The binder, an antibody Fv, covered a largely helical surface of acyl carrier protein from Flavobterium. At the centre of this surface lay a hydrophobic patch of leucine, valine and methionine, bordered by acidic side chains and asparagines.

Target sequence: MNKQETIQELKAIVKPYILNQEAFDSLTEDTDFINDLKINSANLVDVILDIEEKYNILIDNESMERMINVKAAMAIIETKLAEKSSESPEK

Starting design: VH: QVQLVQSGAEVKKPGASVKVSCKASGYDITDYRMGWFRQAPGQGLEWIGDIDQKDDETNYNEIFKGKATMTADTSTNTAYMELSSLRSEDTAVYYCSRLSLGLSWLYWGQGTLVTVSS VL: DIQMTQRPDSLSASVGDRVTMSCKSSQSLAGSRHHSNLLTWYQQKPGQPPKLLIYWAERRLSGVPDRFSGSGSGTDFTFTISSLQPEDIATYYCQNFDGDLWTFGQGTKVEIK

Folding the sequences together gives this model.
Amino acid sequence: MNKQETIQELKAIVKPYILNQEAFDSLTEDTDFINDLKINSANLVDVILDIEEKYNILIDNESMERMINVKAAMAIIETKLAEKSSESPEK
Amino acid sequence: QVQLVQSGAEVKKPGASVKVSCKASGYDITDYRMGWFRQAPGQGLEWIGDIDQKDDETNYNEIFKGKATMTADTSTNTAYMELSSLRSEDTAVYYCSRLSLGLSWLYWGQGTLVTVSS
Amino acid sequence: DIQMTQRPDSLSASVGDRVTMSCKSSQSLAGSRHHSNLLTWYQQKPGQPPKLLIYWAERRLSGVPDRFSGSGSGTDFTFTISSLQPEDIATYYCQNFDGDLWTFGQGTKVEIK
Repeated sequence: MNKQETIQELKAIVKPYILNQEAFDSLTEDTDFINDLKINSANLVDVILDIEEKYNILIDNESMERMINVKAAMAIIETKLAEKSSESPEK
Repeated sequence: QVQLVQSGAEVKKPGASVKVSCKASGYDITDYRMGWFRQAPGQGLEWIGDIDQKDDETNYNEIFKGKATMTADTSTNTAYMELSSLRSEDTAVYYCSRLSLGLSWLYWGQGTLVTVSS
Repeated sequence: DIQMTQRPDSLSASVGDRVTMSCKSSQSLAGSRHHSNLLTWYQQKPGQPPKLLIYWAERRLSGVPDRFSGSGSGTDFTFTISSLQPEDIATYYCQNFDGDLWTFGQGTKVEIK
């Protein structure tokens, strides 16, 4: 997975929801969705759903709770893509 | 890992006030909203309100406005809810719960029984 | 304001039975604008806080047994226990978020015959 490409894809996903343009323009792996980008917590659900749709993955609640910044989101995407390619039916 | 520990049971007379504490561990309370809920004996759950502890932004259920006051002390990682002008109808278990990033109340305190009797 | 009505108020069933209960909202619960309803199901046993089982109408929380499931959209939601176990004796609550307010149903109490 290309990290730079993923960062640009995440940047596009969050763009409709950000309230801090400066943090968005200088977005890095350490950029926090709520504290830096000022994304309303209610809208973070829409970000998660957009990520799921973009990558055709399922982000479970445990992963969702860790998704506070761009780095965490990229790690979750990588993990869920890997699980999807080798996944057995979940019980 | 995430744990919410509430203050102990209270017995109060009508007209008094009570302040319930909810101490969080395993995370920083400024990162997630804290909600407060009421459950009278044998009754269902009611949402009282919730607070963003970073800036003290609050959202109250209309029926609890003027009755409940939510605050936080970020230096002790503790949220508080105060109920004023207690009546016997306020006898209930009061819960704190942390809002998850998926808009679900996932982590709950153990509950605090407040008994209001003359 | 949205009201959440659960049916039935209580039920009694045998171990191994399929148990189904409904939650109806007074207004459509379209959920987030993309595709999830913000409808949650909780289990509550006497003397305990609520335990989240299902979020976004149909997603089972990690660690929740497969026998618990949720479905529905709009105004009509269903919670199912595919094979009732003795430890499932509890009251079950649905809960909605409409973007501003959190509203609970009155609960469905489940007992074993």

All structures and binding changes described here were predicted computationally, and none was observed in an experiment. Binder residues carry H: for the heavy chain or L: for the light chain, and target residues have no prefix. Numbering runs sequentially along each chain and follows no antibody scheme.

At the start, H:L101 and H:L103 of CDR-H3 and L:W56 of CDR-L2 together covered L44, V45, L49 and M64. Around them, CDR-L1 formed hydrogen bonds to D46 and D50, while H:R98 paired with E65. Each design was built from, and compared with, the best one so far, called the working design.

## Design 1: L:G31S

L:G31 in CDR-L1 had no lasting contact with the target. With serine in its place, predicted affinity was about the same, and the swap was dropped. The serine also stayed clear of the target, and a new salt bridge between L:R33 and D50 brought no evident benefit.

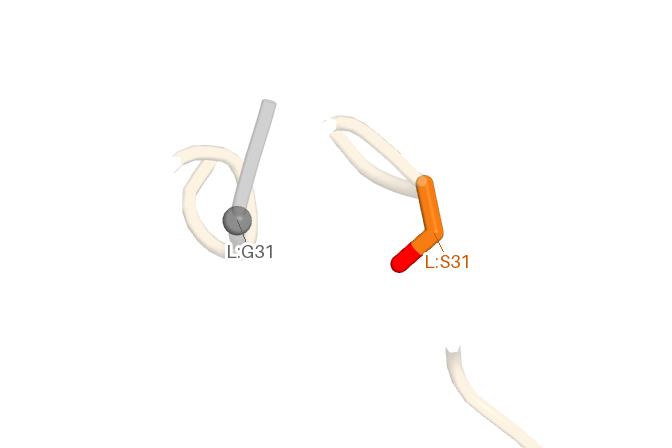
L:G31S, with the old binder laid onto the new pose, the old side chain gray and the new one orange; target residues, blue in close-ups, are too distant to be drawn here. Only one of the repeated predictions is pictured each time, with dashes for its possible hydrogen bonds; the description keeps to bonds found in a majority of the models.

## Design 2: L:S36I

L:S36, further along CDR-L1, only grazed L49. The isoleucine variant was predicted to bind better and became the working design. L:I36 packed against L49, and the L:R33 salt bridge to D50 appeared again. Since that bridge had not helped design 1, the gain probably came from covering an exposed leucine with a nonpolar side chain.

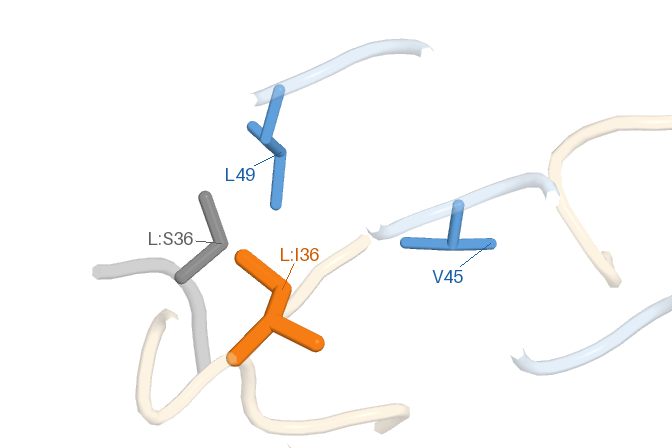
L:S36I beside target residues V45 and L49.

## Design 3: H:S100E/L:S32G/L:Y55G

H:S100 in CDR-H3 lightly touched E65, L:S32 in CDR-L1 hydrogen-bonded to D46, and the framework residue L:Y55 rested on N61 and M64. Predicted affinity fell sharply when all three were swapped, and none of the changes was kept.

The glutamate placed a negative charge near E65. The glycines gave up the D46 bond and nearly all the tyrosine's packing, and L:S62 lost its hydrogen bonds to N61. Repulsion and lost contact could both have contributed, but their shares could not be separated.

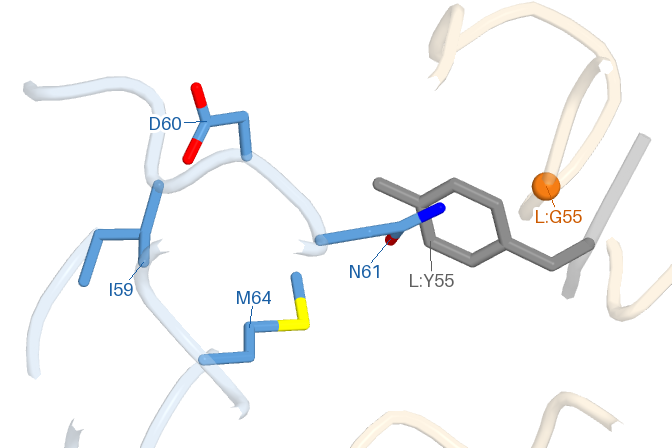
L:Y55G with target residues I59, D60, N61 and M64.

## Design 4: L:G31S

The swap at L:G31, still out of contact with the target, was repeated with L:I36 present. It left predicted affinity essentially unchanged and was not retained. Serine again found no partner, suggesting that this position contributed little to the interface.

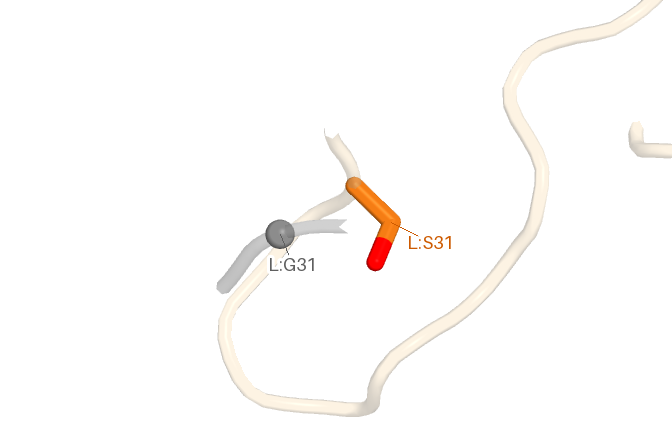
L:G31S, with no target residue near enough to be drawn.

## Design 5: H:S100R

Arginine replaced H:S100, which sat at the edge of contact with E65. This design was predicted to bind worse and was set aside. Despite its complementary charge, the arginine only brushed N61, M64 and E65. Meanwhile, H:L101 lost its packing on E65 and L:S62 lost a hydrogen bond to N61, so the long side chain seemed to disturb more than it added.

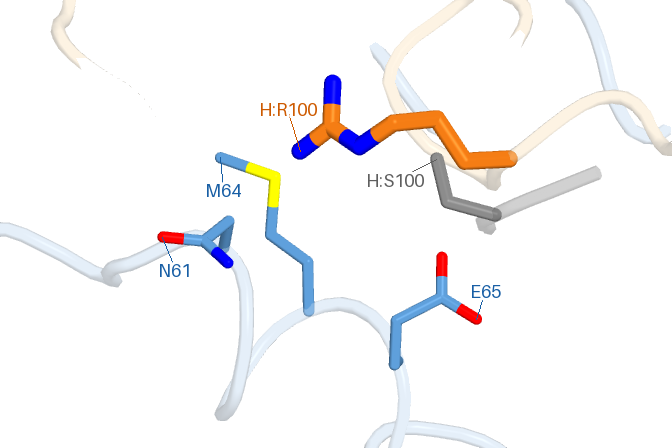
H:S100R near target residues N61, M64 and E65.

## Design 6: L:Y55S

L:Y55, whose ring lay against N61 and M64, was changed to serine. Predicted affinity fell, so the tyrosine stayed. The serine hydrogen-bonded to N61 and H:L101 gained contact with I68, but the ring's packing and the bonds from L:S62 to N61 disappeared. A small polar group apparently could not replace a broad aromatic surface over the methionine.

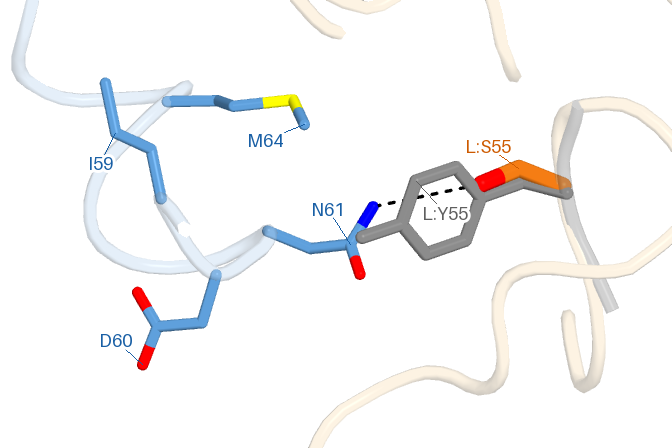
L:Y55S with target residues I59, D60, N61 and M64.

## Design 7: H:D52Y

H:D52 in CDR-H2 made no stable target contact. A tyrosine there was predicted to bind about equally well, and the working design was unchanged. The new residue packed against I34 and hydrogen-bonded to N35 in a target loop. The contacts did not explain why these additions yielded no gain.

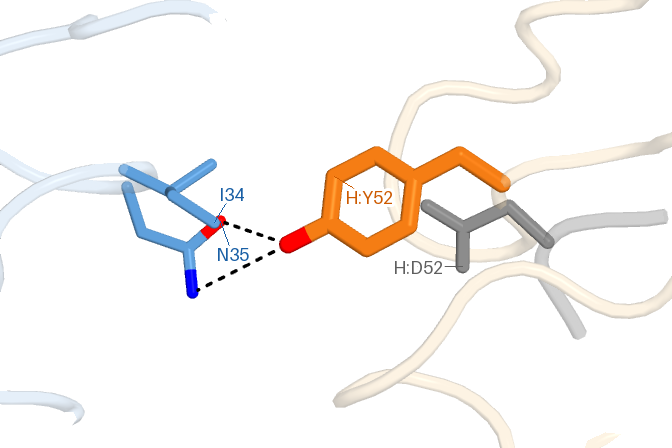
H:D52Y beside target residues I34 and N35.

## Design 8: H:K54Y/L:S32T/L:R59P

Before these swaps, H:K54 in CDR-H2 grazed N35, L:S32 hydrogen-bonded to D46, and L:R59 in CDR-L2 formed a salt bridge with E52. Predicted affinity rose, and all three entered the working design.

H:Y54 packed against N35, while L:T32 kept the D46 bond and, with its extra methyl group, also met V45. The proline gave up the salt bridge. Elsewhere, H:T30 gained a backbone hydrogen bond to N35 and H:Y32 reached I68, although H:D31 came near the like-charged D32. The added contacts plausibly outweighed the electrostatic costs, but no single swap could be credited.

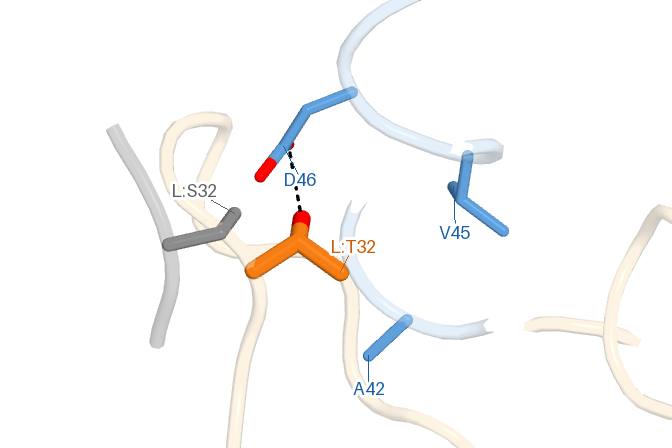
L:S32T with target residues A42, V45 and D46.

## Design 9: H:L101I

H:L101, which packed among L44, E65, M67 and I68, was exchanged for its isomer. The resulting design was predicted to bind worse, and leucine was retained. Isoleucine preserved the L44 and E65 contacts, including a backbone hydrogen bond, but traded M67 and I68 for M64. Branching closer to the backbone probably fitted this hollow less well.

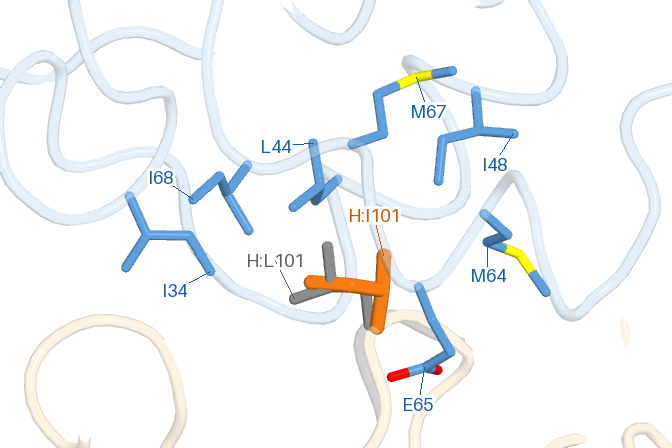
H:L101I among target residues including L44, M64, E65, M67 and I68.

## Design 10: H:G102Y/H:L103Y/H:L106W

Three CDR-H3 positions became aromatic. H:L103 had covered S41, A42 and V45, whereas H:G102 had only skimmed V45 and M64, and H:L106 had skimmed N61 and E65. A large fall in predicted affinity followed, and the set was discarded.

H:Y102 packed against L44, I48 and M64 and bonded to the M67 backbone, and H:W106 lay on E65. H:Y103, however, left the leucine's site for N61 and M64, while H:L101, L:H34 and L:Y55 each lost some packing. The combined bulk likely rearranged a loop that already fitted well.

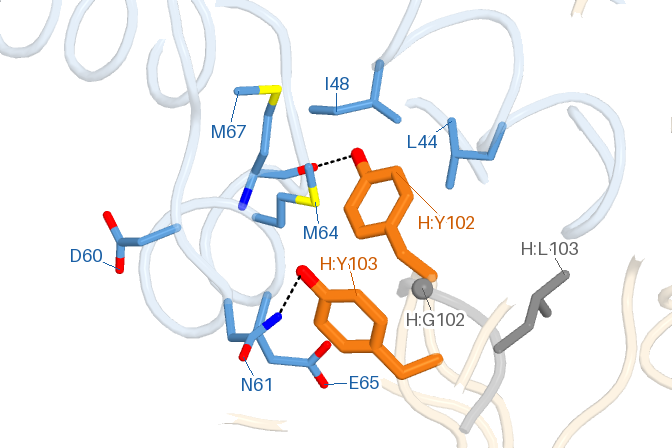
H:G102Y/H:L103Y with target residues including L44, I48, N61, M64 and M67.

## Design 11: H:R98H

Histidine replaced H:R98, which formed a salt bridge with E65 from the base of CDR-H3. The design was predicted to bind better, and the swap was carried forward. H:H98 held E65 through a hydrogen bond instead. A compact side chain may have been easier to accommodate, though the contacts alone did not account for the gain.

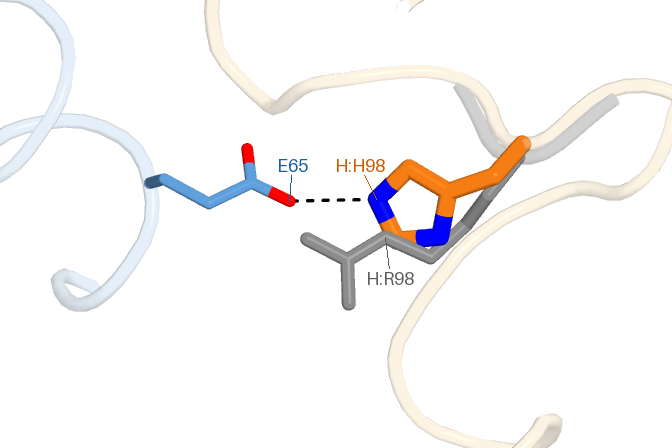
H:R98H beside target residue E65.

## Design 12: L:D98Y

L:D98 in CDR-L3 had no persistent target partner. Predicted affinity hardly moved with tyrosine, which was not adopted. It too stayed off the target, and the accompanying loss of the hydrogen bond from L:T32 to D46 had no clear cost.

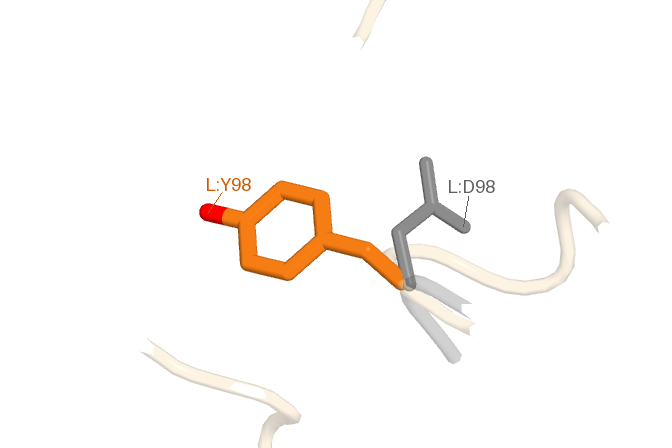
L:D98Y, with no target residue close enough to be shown.

## Design 13: H:D52Y

Tyrosine was tried again at H:D52, which by now lightly touched I34 and N35. Predicted affinity fell this time, and aspartate remained. The tyrosine made the same contacts as in design 7, but H:T30 lost the backbone bond to N35 acquired in design 8. With H:T30 and H:Y54 already engaging that loop, another ring may have competed for space.

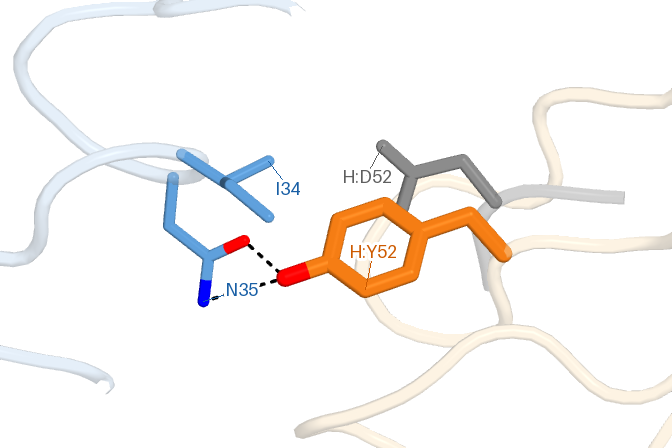
H:D52Y with target residues I34 and N35.

## Design 14: H:S100R

H:S100, still just touching E65, was changed to arginine in the updated working design. This version was predicted to bind far worse and was rejected. The arginine did form a salt bridge with E65, but L:Y55 lost its packing on M64, as did L:L61 on N61. As in design 5, fitting a long side chain here appeared to loosen the light chain's hold.

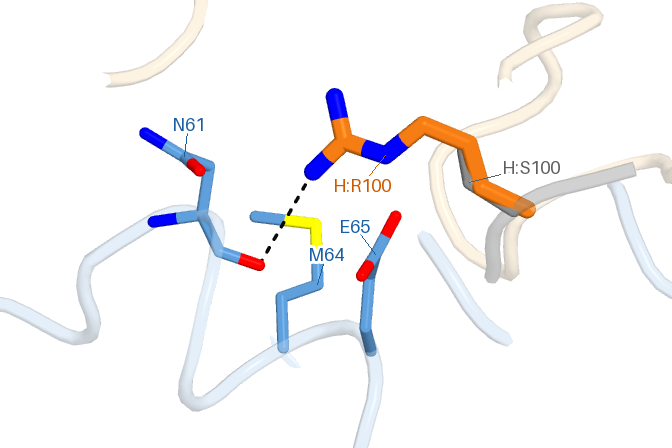
H:S100R with target residues N61, M64 and E65.

## Design 15: L:T32S

L:T32, which touched V45 and hydrogen-bonded to D46, was returned to serine. Predicted affinity held roughly level, and threonine stayed in the working design. The serine had no steady contact and L:R33 lost a backbone bond to D46, while H:D31 gained packing on I68. This suggested that the threonine was not essential to the gain from design 8, at least in this background.

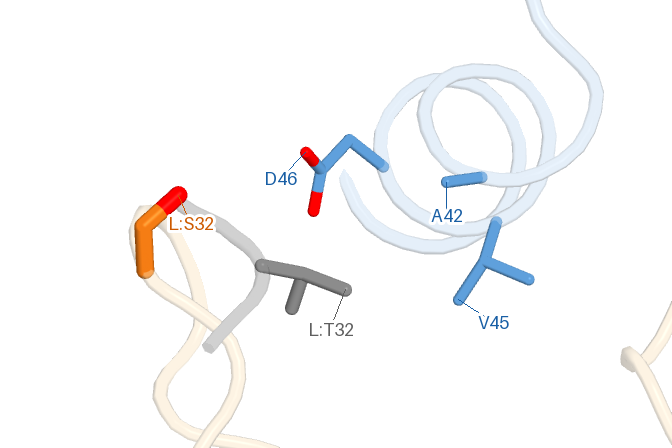
L:T32S near target residues A42, V45 and D46.

## Design 16: H:G102S

Serine replaced H:G102, which made only glancing contact with V45 and M64. The design was predicted to bind about as well as before, so glycine was kept. The serine hydrogen-bonded to N61 and packed against M64, but L:Y55 lost its own M64 contact. The gain and loss may have cancelled.

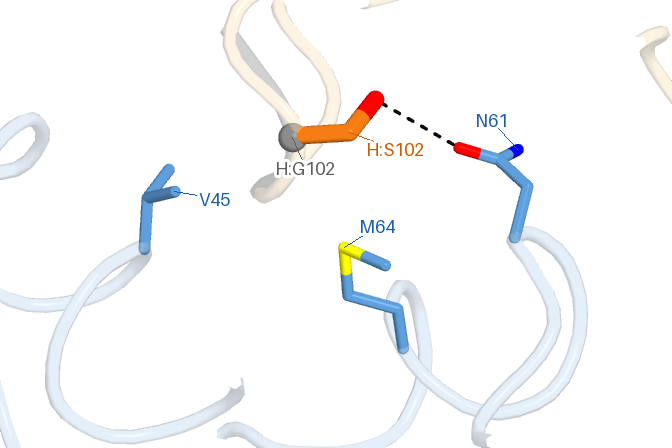
H:G102S with target residues V45, N61 and M64.

## The final design and the target's preferences

The best design overall was design 11, which carried H:K54Y/H:R98H/L:S32T/L:S36I/L:R59P and was predicted to bind far better than the start. Its interface was modelled with confidence.

Final design: VH: QVQLVQSGAEVKKPGASVKVSCKASGYDITDYRMGWFRQAPGQGLEWIGDIDQYDDETNYNEIFKGKATMTADTSTNTAYMELSSLRSEDTAVYYCSHLSLGLSWLYWGQGTLVTVSS VL: DIQMTQRPDSLSASVGDRVTMSCKSSQSLAGTRHHINLLTWYQQKPGQPPKLLIYWAEPRLSGVPDRFSGSGSGTDFTFTISSLQPEDIATYYCQNFDGDLWTFGQGTKVEIK

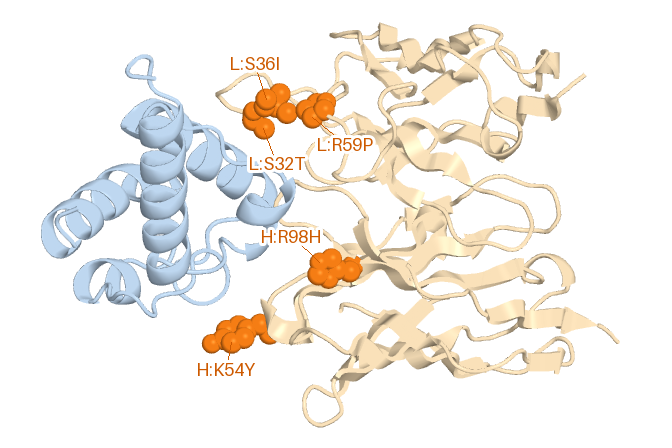
The final complex, with the target pale blue, the binder pale orange and the side chains that differ from the start shown as orange spheres.

The predictions favored closely fitting nonpolar cover over the helical patch. This meant leucine at H:101 against L44, M67 and I68, leucine at H:103 over A42 and V45, and isoleucine at L:36 on L49. The aromatic L:Y55 covered N61 and M64, and L:W56, which was never varied, spanned V45, L49 and M64.

At the polar rim, the favored design held E65 with histidine at H:98, D50 with L:R33 and L:H34, and N35 with H:T30 and H:Y54. Either serine or threonine served at L:32. Although the surface was acidic, salt bridges were a poor guide to predicted affinity, and new contacts tended not to help when they displaced existing ones. The predictions favored keeping H:100 and H:102 small, and avoiding long charged residues at H:100, isoleucine at H:101, several new aromatics at once in CDR-H3, tyrosine at H:52 once N35 was engaged, and loss of the ring at L:55.